Designing a minibinder against a DUF6292 domain-containing protein from Amycolatopsis

Target, the DUF6292 protein or one domain of it: MISRTNGHERELVLHHRLPAYLAAVSTAVGVGVESCAADFGNPASAYIALDTRLPRYPGRDVALLWDERHGWAAVVEHDSGQDLLVVAYLGGELVPGPQRLARFLAAVWRGDVPAVPVAPVLHDGEAVLLDGLRRYRPDDWQWPR

Starting binder, 86 residues: SEVEAGLRSVIRQIDELTARLAAAGDNPAPVLRDLERRHAALKERLRRLRAESDDPALVEEAERKSKLFFQRSMAAYRRVVREARR

The predicted pose of the binder on its target:
Amino acid sequence: MISRTNGHERELVLHHRLPAYLAAVSTAVGVGVESCAADFGNPASAYIALDTRLPRYPGRDVALLWDERHGWAAVVEHDSGQDLLVVAYLGGELVPGPQRLARFLAAVWRGDVPAVPVAPVLHDGEAVLLDGLRRYRPDDWQWPR
Amino acid sequence: SEVEAGLRSVIRQIDELTARLAAAGDNPAPVLRDLERRHAALKERLRRLRAESDDPALVEEAERKSKLFFQRSMAAYRRVVREARR
Repeated sequence: MISRTNGHERELVLHHRLPAYLAAVSTAVGVGVESCAADFGNPASAYIALDTRLPRYPGRDVALLWDERHGWAAVVEHDSGQDLLVVAYLGGELVPGPQRLARFLAAVWRGDVPAVPVAPVLHDGEAVLLDGLRRYRPDDWQWPR
Repeated sequence: SEVEAGLRSVIRQIDELTARLAAAGDNPAPVLRDLERRHAALKERLRRLRAESDDPALVEEAERKSKLFFQRSMAAYRRVVREARR
């Protein structure tokens, strides 16, 4: 009963505000919205393709992954692009500010991150996600898919 | 059970989509839209099966496979978009 009301709010916030957040992160890390994609399911997830390579993985494409259970991770494409290897999890906040992502990538690039830590504990979960996204204002155009 | 069989069927079909994406190799563009459409249908079926399931581990396996396909399809889309840029 109450879940339908929460599910409706969830869908509105995700479809309108998650793209605005991803656009802000993509700008901070030096790419654009064309490099972003999101899955608005439950759990929600996202992908940002990066143009920069990591010194430790010179032949491999790099991306940021996000999902609402584990937050942000830096990954490299592995096994001829058939899999993704997690290099580091950001940890902490589920919806950190975009400059935190830029600093995270700089640390990953330098090798200043711990060995891949245990994946972050599941957050409690939807309220934190929706609250974190409320600061991000939708543009007139969004990429819904 | 029928719900369990349905969940295992969704997992197998997502694995098939992943294998077909891998088989496309350097040229995923011709198949990518069809694979994404098939994946969307499987996600809807998974949502319905999840509502009836009492096996959370099997549901989580199906969701993990679905997320994996999403991630791989986005890496493939990345290559298509980069090749289309001029």

The site lay across target strands, where A37, A38, A46, Y47 and A49 formed a largely nonpolar patch bordered by acidic residues. Binder helix 3 laid F70 and M74 on this patch, while its K67, R72, R78 and R82 formed salt bridges with target D67, D83, E77 and D51, respectively. From helix 2, K43 paired with target D39.

All structures and interface effects described here were computed rather than measured. Mutations were made in the binder, and each variant was built on and compared with the best design so far, the incumbent.

1. K43H, in helix 2, ranked far lower than the starting design. The lysine had formed a salt bridge with target D39, and the variant could not be placed reliably on the target. Histidine, being shorter and mostly uncharged, was probably a poor partner for the carboxylate.

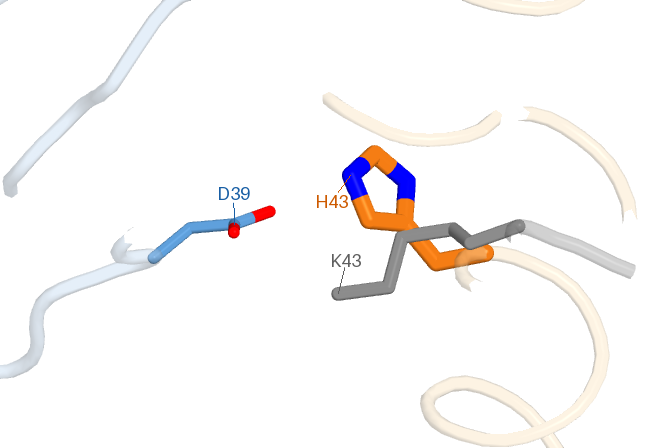
K43H beside target D39, with the old side chain in gray, the new one in orange and the target in blue. In every panel, a dashed line is a polar contact in that particular model; the text goes by what most predictions agree on, which may be fewer bonds.

2. Q71A, in helix 3, ranked higher and became the incumbent. Glutamine had rested against target L84, whereas alanine met target L65. A small, helix-favoring side chain may have fitted more easily beside these leucines, at least in this version of the binder.

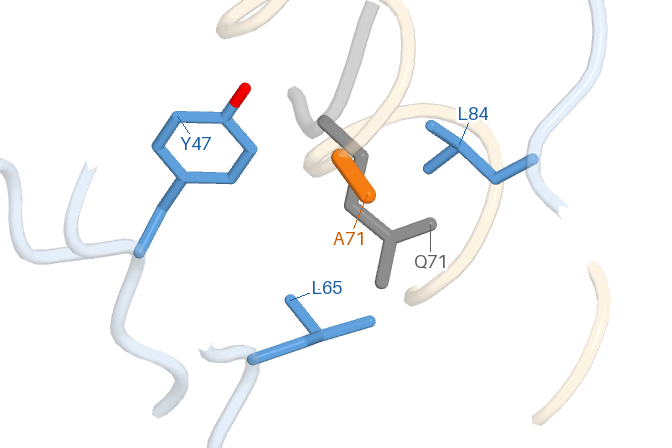
Q71A with target Y47, L65 and L84.

3. R78F, further along helix 3, was expected to give a much stronger binder and was carried forward. Arginine had touched target A49 and D61 and hydrogen-bonded to the backbone of L50 and V62. Phenylalanine instead lay against target S35, C36, A37, Y47 and A49. Covering this mostly nonpolar surface with a ring was apparently worth more than the lost hydrogen bonds.

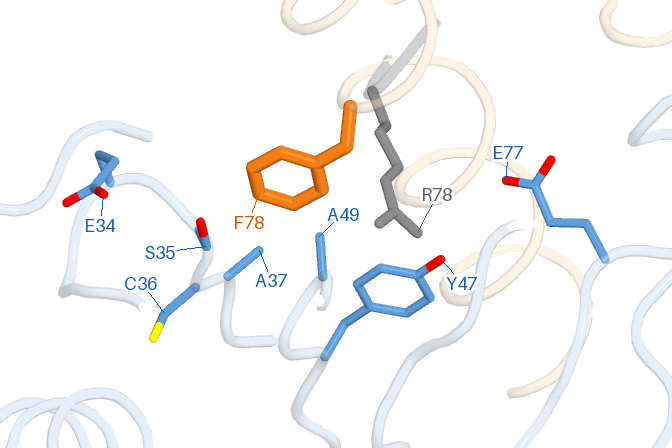
R78F with target E34, S35, C36, A37, Y47, A49 and E77.

4. A22S, in helix 1, left the ranking about the same and was not kept. Both residues only grazed target Q82, so the hydroxyl had little to engage. Elsewhere, binder R72 lost its salt bridge with target D83, F78 left target A37, and R82 approached the like charge of target R53, with no evident net effect.

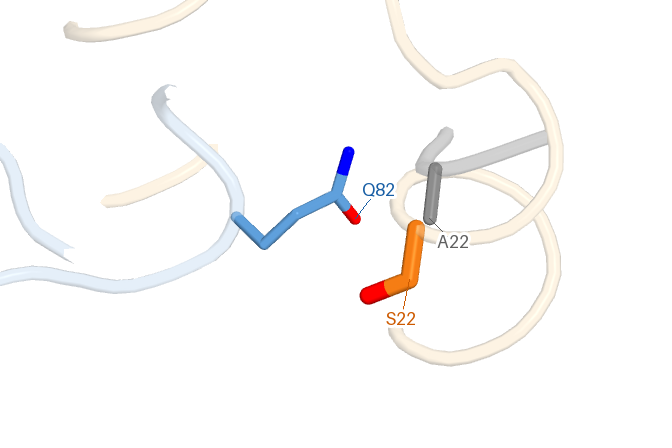
A22S beside target Q82.

5. F78R and R82A together ranked far lower, and no dependable binding arrangement emerged. The pair removed both the ring on the nonpolar patch and the salt bridge that binder R82 now made with target D61. Variant 3 suggested that losing the ring was costly, but the share due to R82A could not be separated.

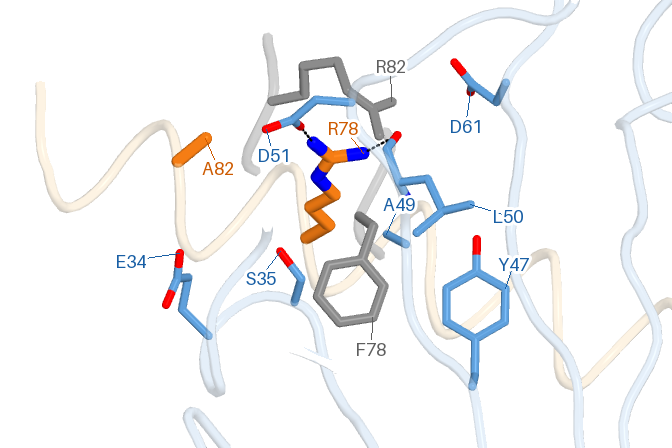
F78R and R82A with target E34, S35, Y47, A49, L50, D51 and D61.

6. With R82P, near the end of helix 3, the design was expected to be a much weaker binder. The salt bridge with target D61 disappeared, proline found no lasting contact, and the binder sat differently on the target. Proline lacks the backbone NH used in helical hydrogen bonds, so it may also have distorted the helix end.

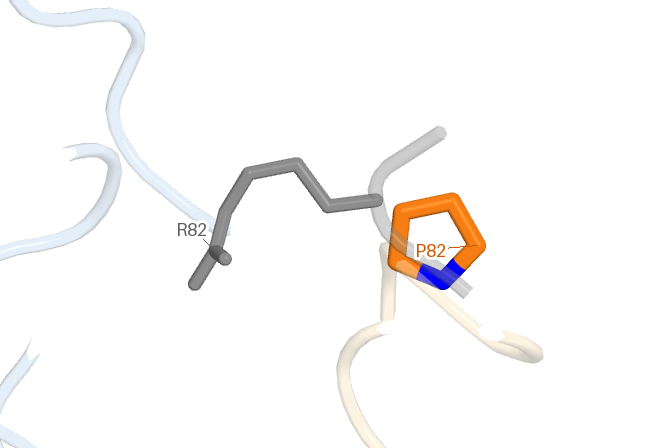
R82P, with the old binder superimposed on the variant's pose.

7. K67N, in helix 3, ranked lower. Asparagine kept the packing against target L65 and D67 but replaced the salt bridge to D67 with hydrogen bonds to target S45 and D67. Binder K43, R47 and E60 also gained contacts with target P43, N42 and H70, respectively. The charge pair seemed to matter more than all these additions.

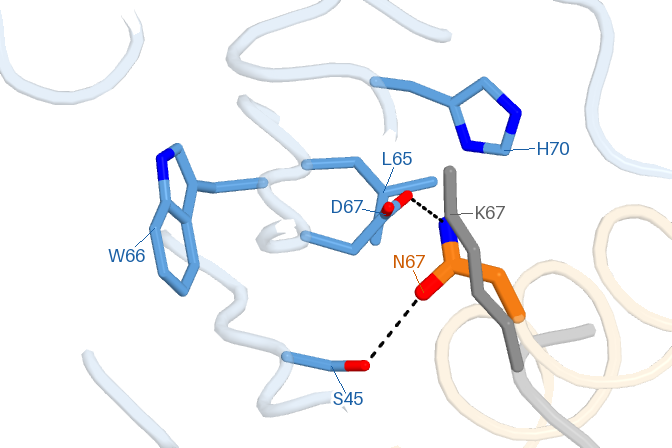
K67N with target S45, L65, W66, D67 and H70.

8. A75Y, in helix 3, was expected to give a weaker binder. Alanine had sat against target Y47 and E77. Tyrosine lost the Y47 contact, lying against target D61, E77 and G81 and hydrogen-bonding to D61. Its bulk may have kept the helix from seating closely.

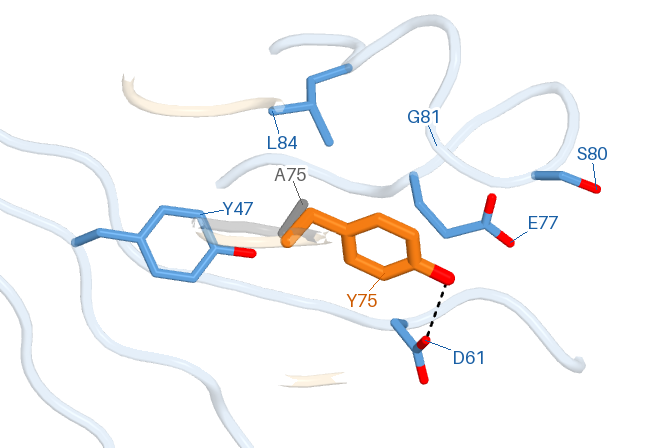
A75Y with target Y47, D61, E77, S80, G81 and L84.

9. R82W ranked below the incumbent. Where arginine had paired with target D61, tryptophan merely brushed target S35 and A49. An aromatic ring had helped one helical turn away, at binder position 78, but here it apparently found too little surface to repay the lost salt bridge.

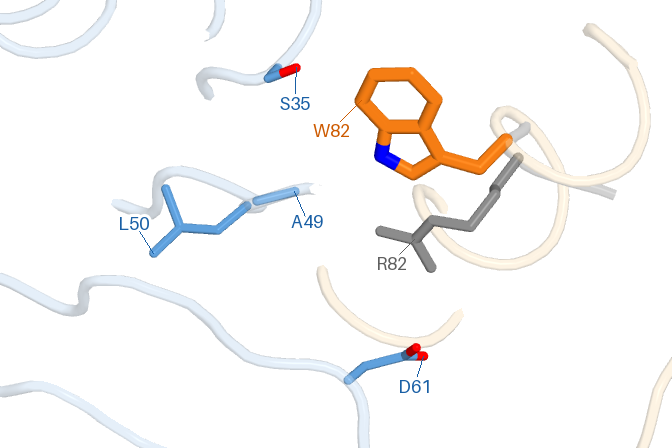
R82W with target S35, A49, L50 and D61.

10. F70L, in helix 3, ranked far lower. Phenylalanine had spanned two target strands, touching A37, A38 and D39 on one and S45, A46 and Y47 on the other. Leucine reached only D39, and a new contact between binder M74 and target A38 did not compensate. The position seemed to need the breadth of a ring as well as hydrophobicity.

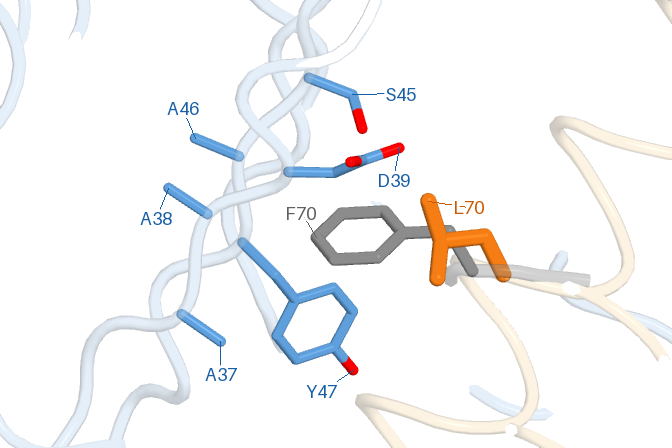
F70L with target A37, A38, D39, S45, A46 and Y47.

11. Combining M74L with R82N gave what was expected to be a much weaker binder. Methionine had packed against target A37, Y47 and R145, and arginine had paired with target D61. Leucine's branch or asparagine's lack of charge could have been responsible, but the variant's placement was too uncertain to show new contacts, and neither mutation was tested alone.

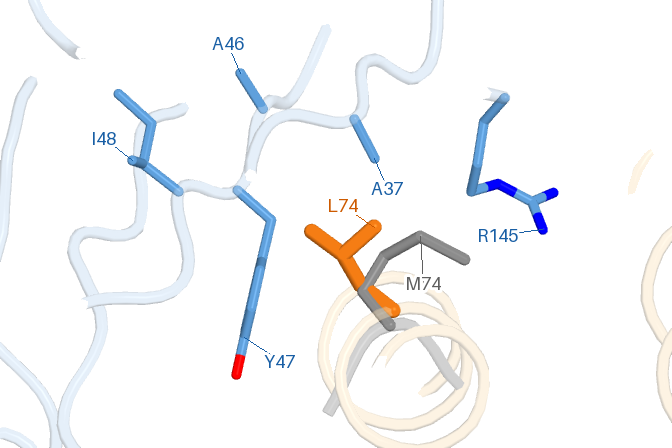
M74L, with the variant superimposed on the earlier design's pose, beside target A37, A46, Y47, I48 and R145.

12. K43D ranked lower. The salt bridge with target D39 gave way to two neighboring negative charges, and binder Y77 lost contact with target R145. Together with variant 1, this suggested a preference for positive charge here. The contacts did not explain why aspartate cost less than histidine, though the two were tested on different incumbents.

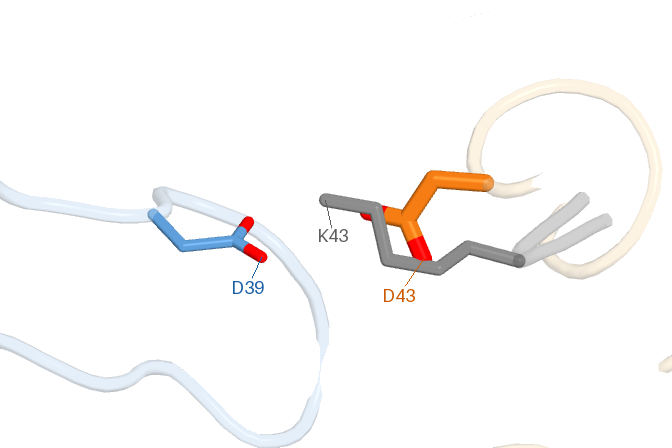
K43D beside target D39.

13. E60A, early in helix 3, made no appreciable difference to the ranking, and the incumbent stayed. Glutamate had only skimmed target R69, and alanine made no consistent contact, so there was probably little to lose.

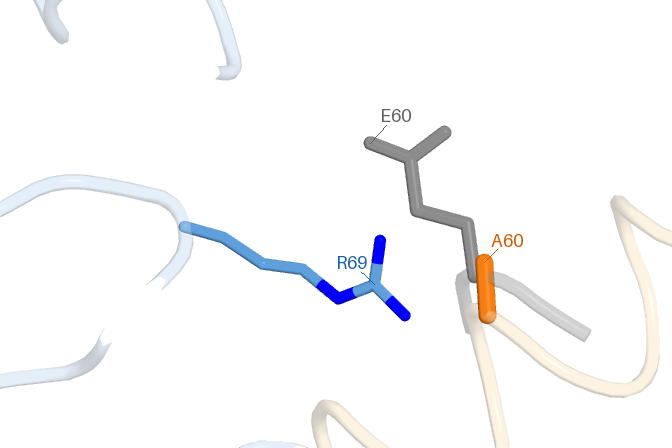
E60A beside target R69.

14. The double mutation F70L and F78D ranked far lower, with no well-defined position on the target. Both rings that had covered the strands around target A37 and Y47 were gone. F70L had already been very costly alone, and a carboxylate facing the nonpolar patch was unlikely to help.

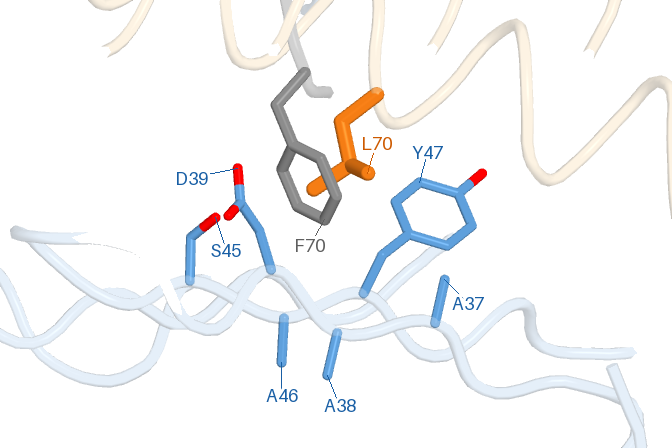
F70L in the double variant, with target A37, A38, D39, S45, A46 and Y47.

15. A75V was expected to produce a much weaker binder. Valine still touched target Y47 but exchanged target E77 for L84, a modest shift that did not explain so large a drop. Size alone could not explain it either, since tyrosine had cost less. Valine branches next to the backbone, which may have crowded the interface or destabilized the helix.

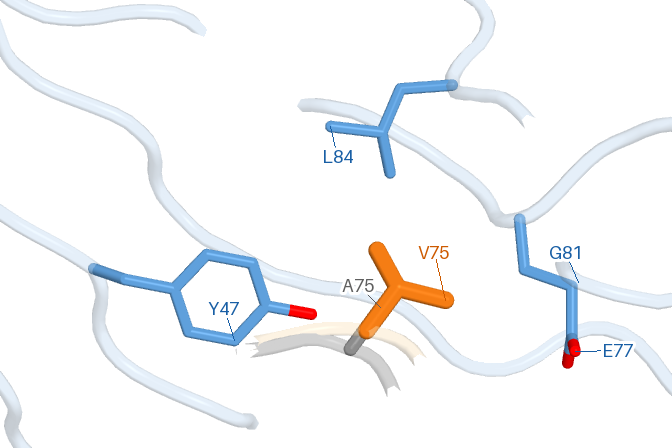
A75V with target Y47, E77, G81 and L84.

16. R33D in helix 2, combined with A71Q in helix 3, ranked higher, and both mutations were carried forward. Position 33 had no persistent target contact before or after, and the restored glutamine touched target L65 as alanine had. Binder E63 gained contact with target N42 and R82 hydrogen-bonded to the target L50 backbone, while F78 left target A37. These changes did not clearly explain the gain, and neither mutation could be credited alone.

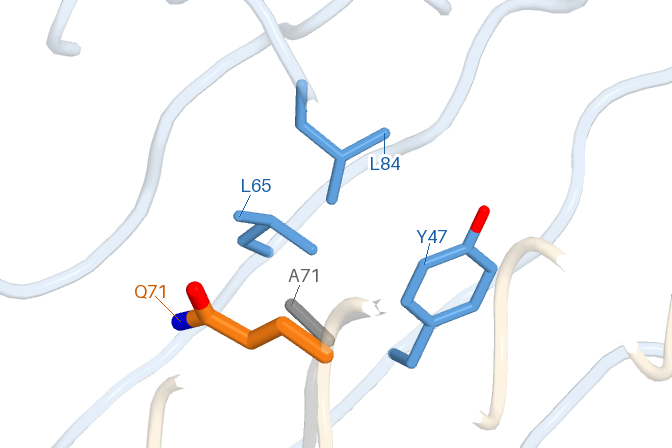
A71Q with target Y47, L65 and L84.

17. E63H, in helix 3, ranked about level with the new incumbent and was not adopted. Glutamate had touched target N42 and formed a salt bridge with target R69. Histidine instead hydrogen-bonded to the N42 backbone and packed against target P43. Binder E60 took over the pairing with R69, and binder R50 and R72 gained loop contacts, so gains and losses plausibly balanced.

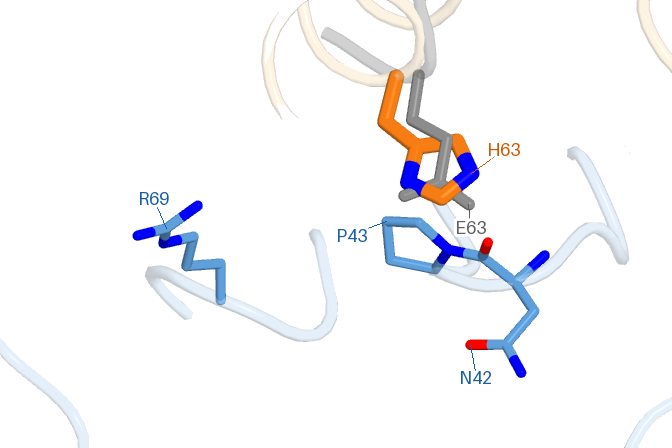
E63H with target N42, P43 and R69.

18. With E36D in helix 2 and M74I in helix 3, the design was expected to be a weaker binder. The shorter aspartate lost glutamate's salt bridge with target R145. Isoleucine kept methionine's contacts with target A37 and Y47, but nearby binder F70 no longer touched Y47. Either the lost charge pair or the disturbed packing could have accounted for the decline.

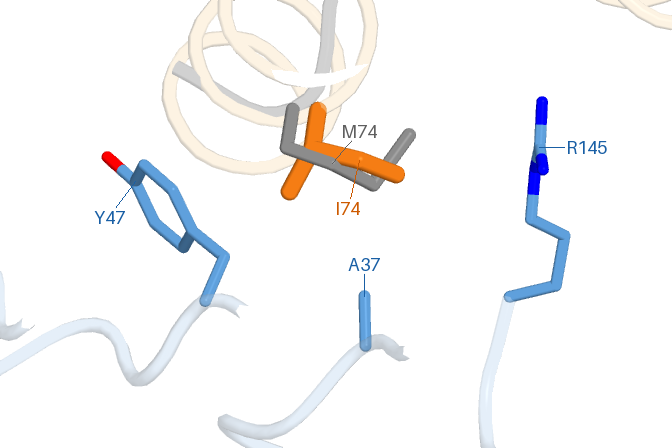
M74I with target A37, Y47 and R145.

19. R38E, in helix 2, left the ranking essentially unchanged and was not kept. Neither side chain made lasting contact with the target, which probably explained why reversing the charge was tolerated.

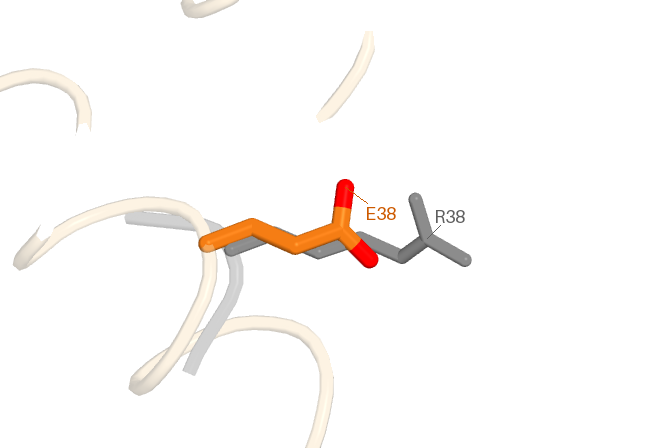
R38E, with no target residue near enough to be drawn.

The best design was variant 16, which ranked far higher than the start and had a confidently predicted interface. Because position 71 had returned to glutamine, it differed from the start only by R33D and R78F.

Final binder: SEVEAGLRSVIRQIDELTARLAAAGDNPAPVLDDLERRHAALKERLRRLRAESDDPALVEEAERKSKLFFQRSMAAYFRVVREARR

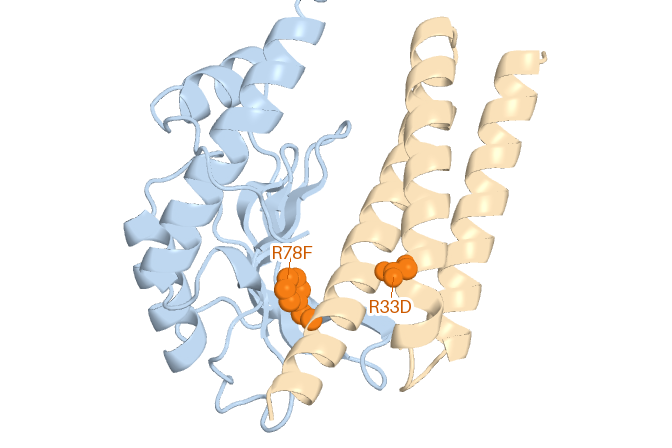
The final complex, with the target in pale blue, the binder in pale orange and the side chains that differ from the start as orange spheres.

Against this target, the predictions favored a nonpolar face on binder helix 3, laid across the strands around target A37 and Y47. Phenylalanine was preferred at binder positions 70 and 78, and alanine at 75. M74 packed between the rings, although its replacements were tested only alongside other mutations. Around this center, the predictions favored positive side chains facing the target's acids: K43 with target D39, K67 with target D67 and R82 with target D61. Binder E36 paired with target R145, but its contribution was not isolated. Binder positions 22, 38, 60 and 63 tolerated the changes tried, and both alanine and glutamine appeared at 71 in improved designs.

The predictions disfavored replacing either ring with the non-aromatic residues tried, enlarging position 75, removing the positive charges at 43, 67 or 82, and placing proline near the end of helix 3.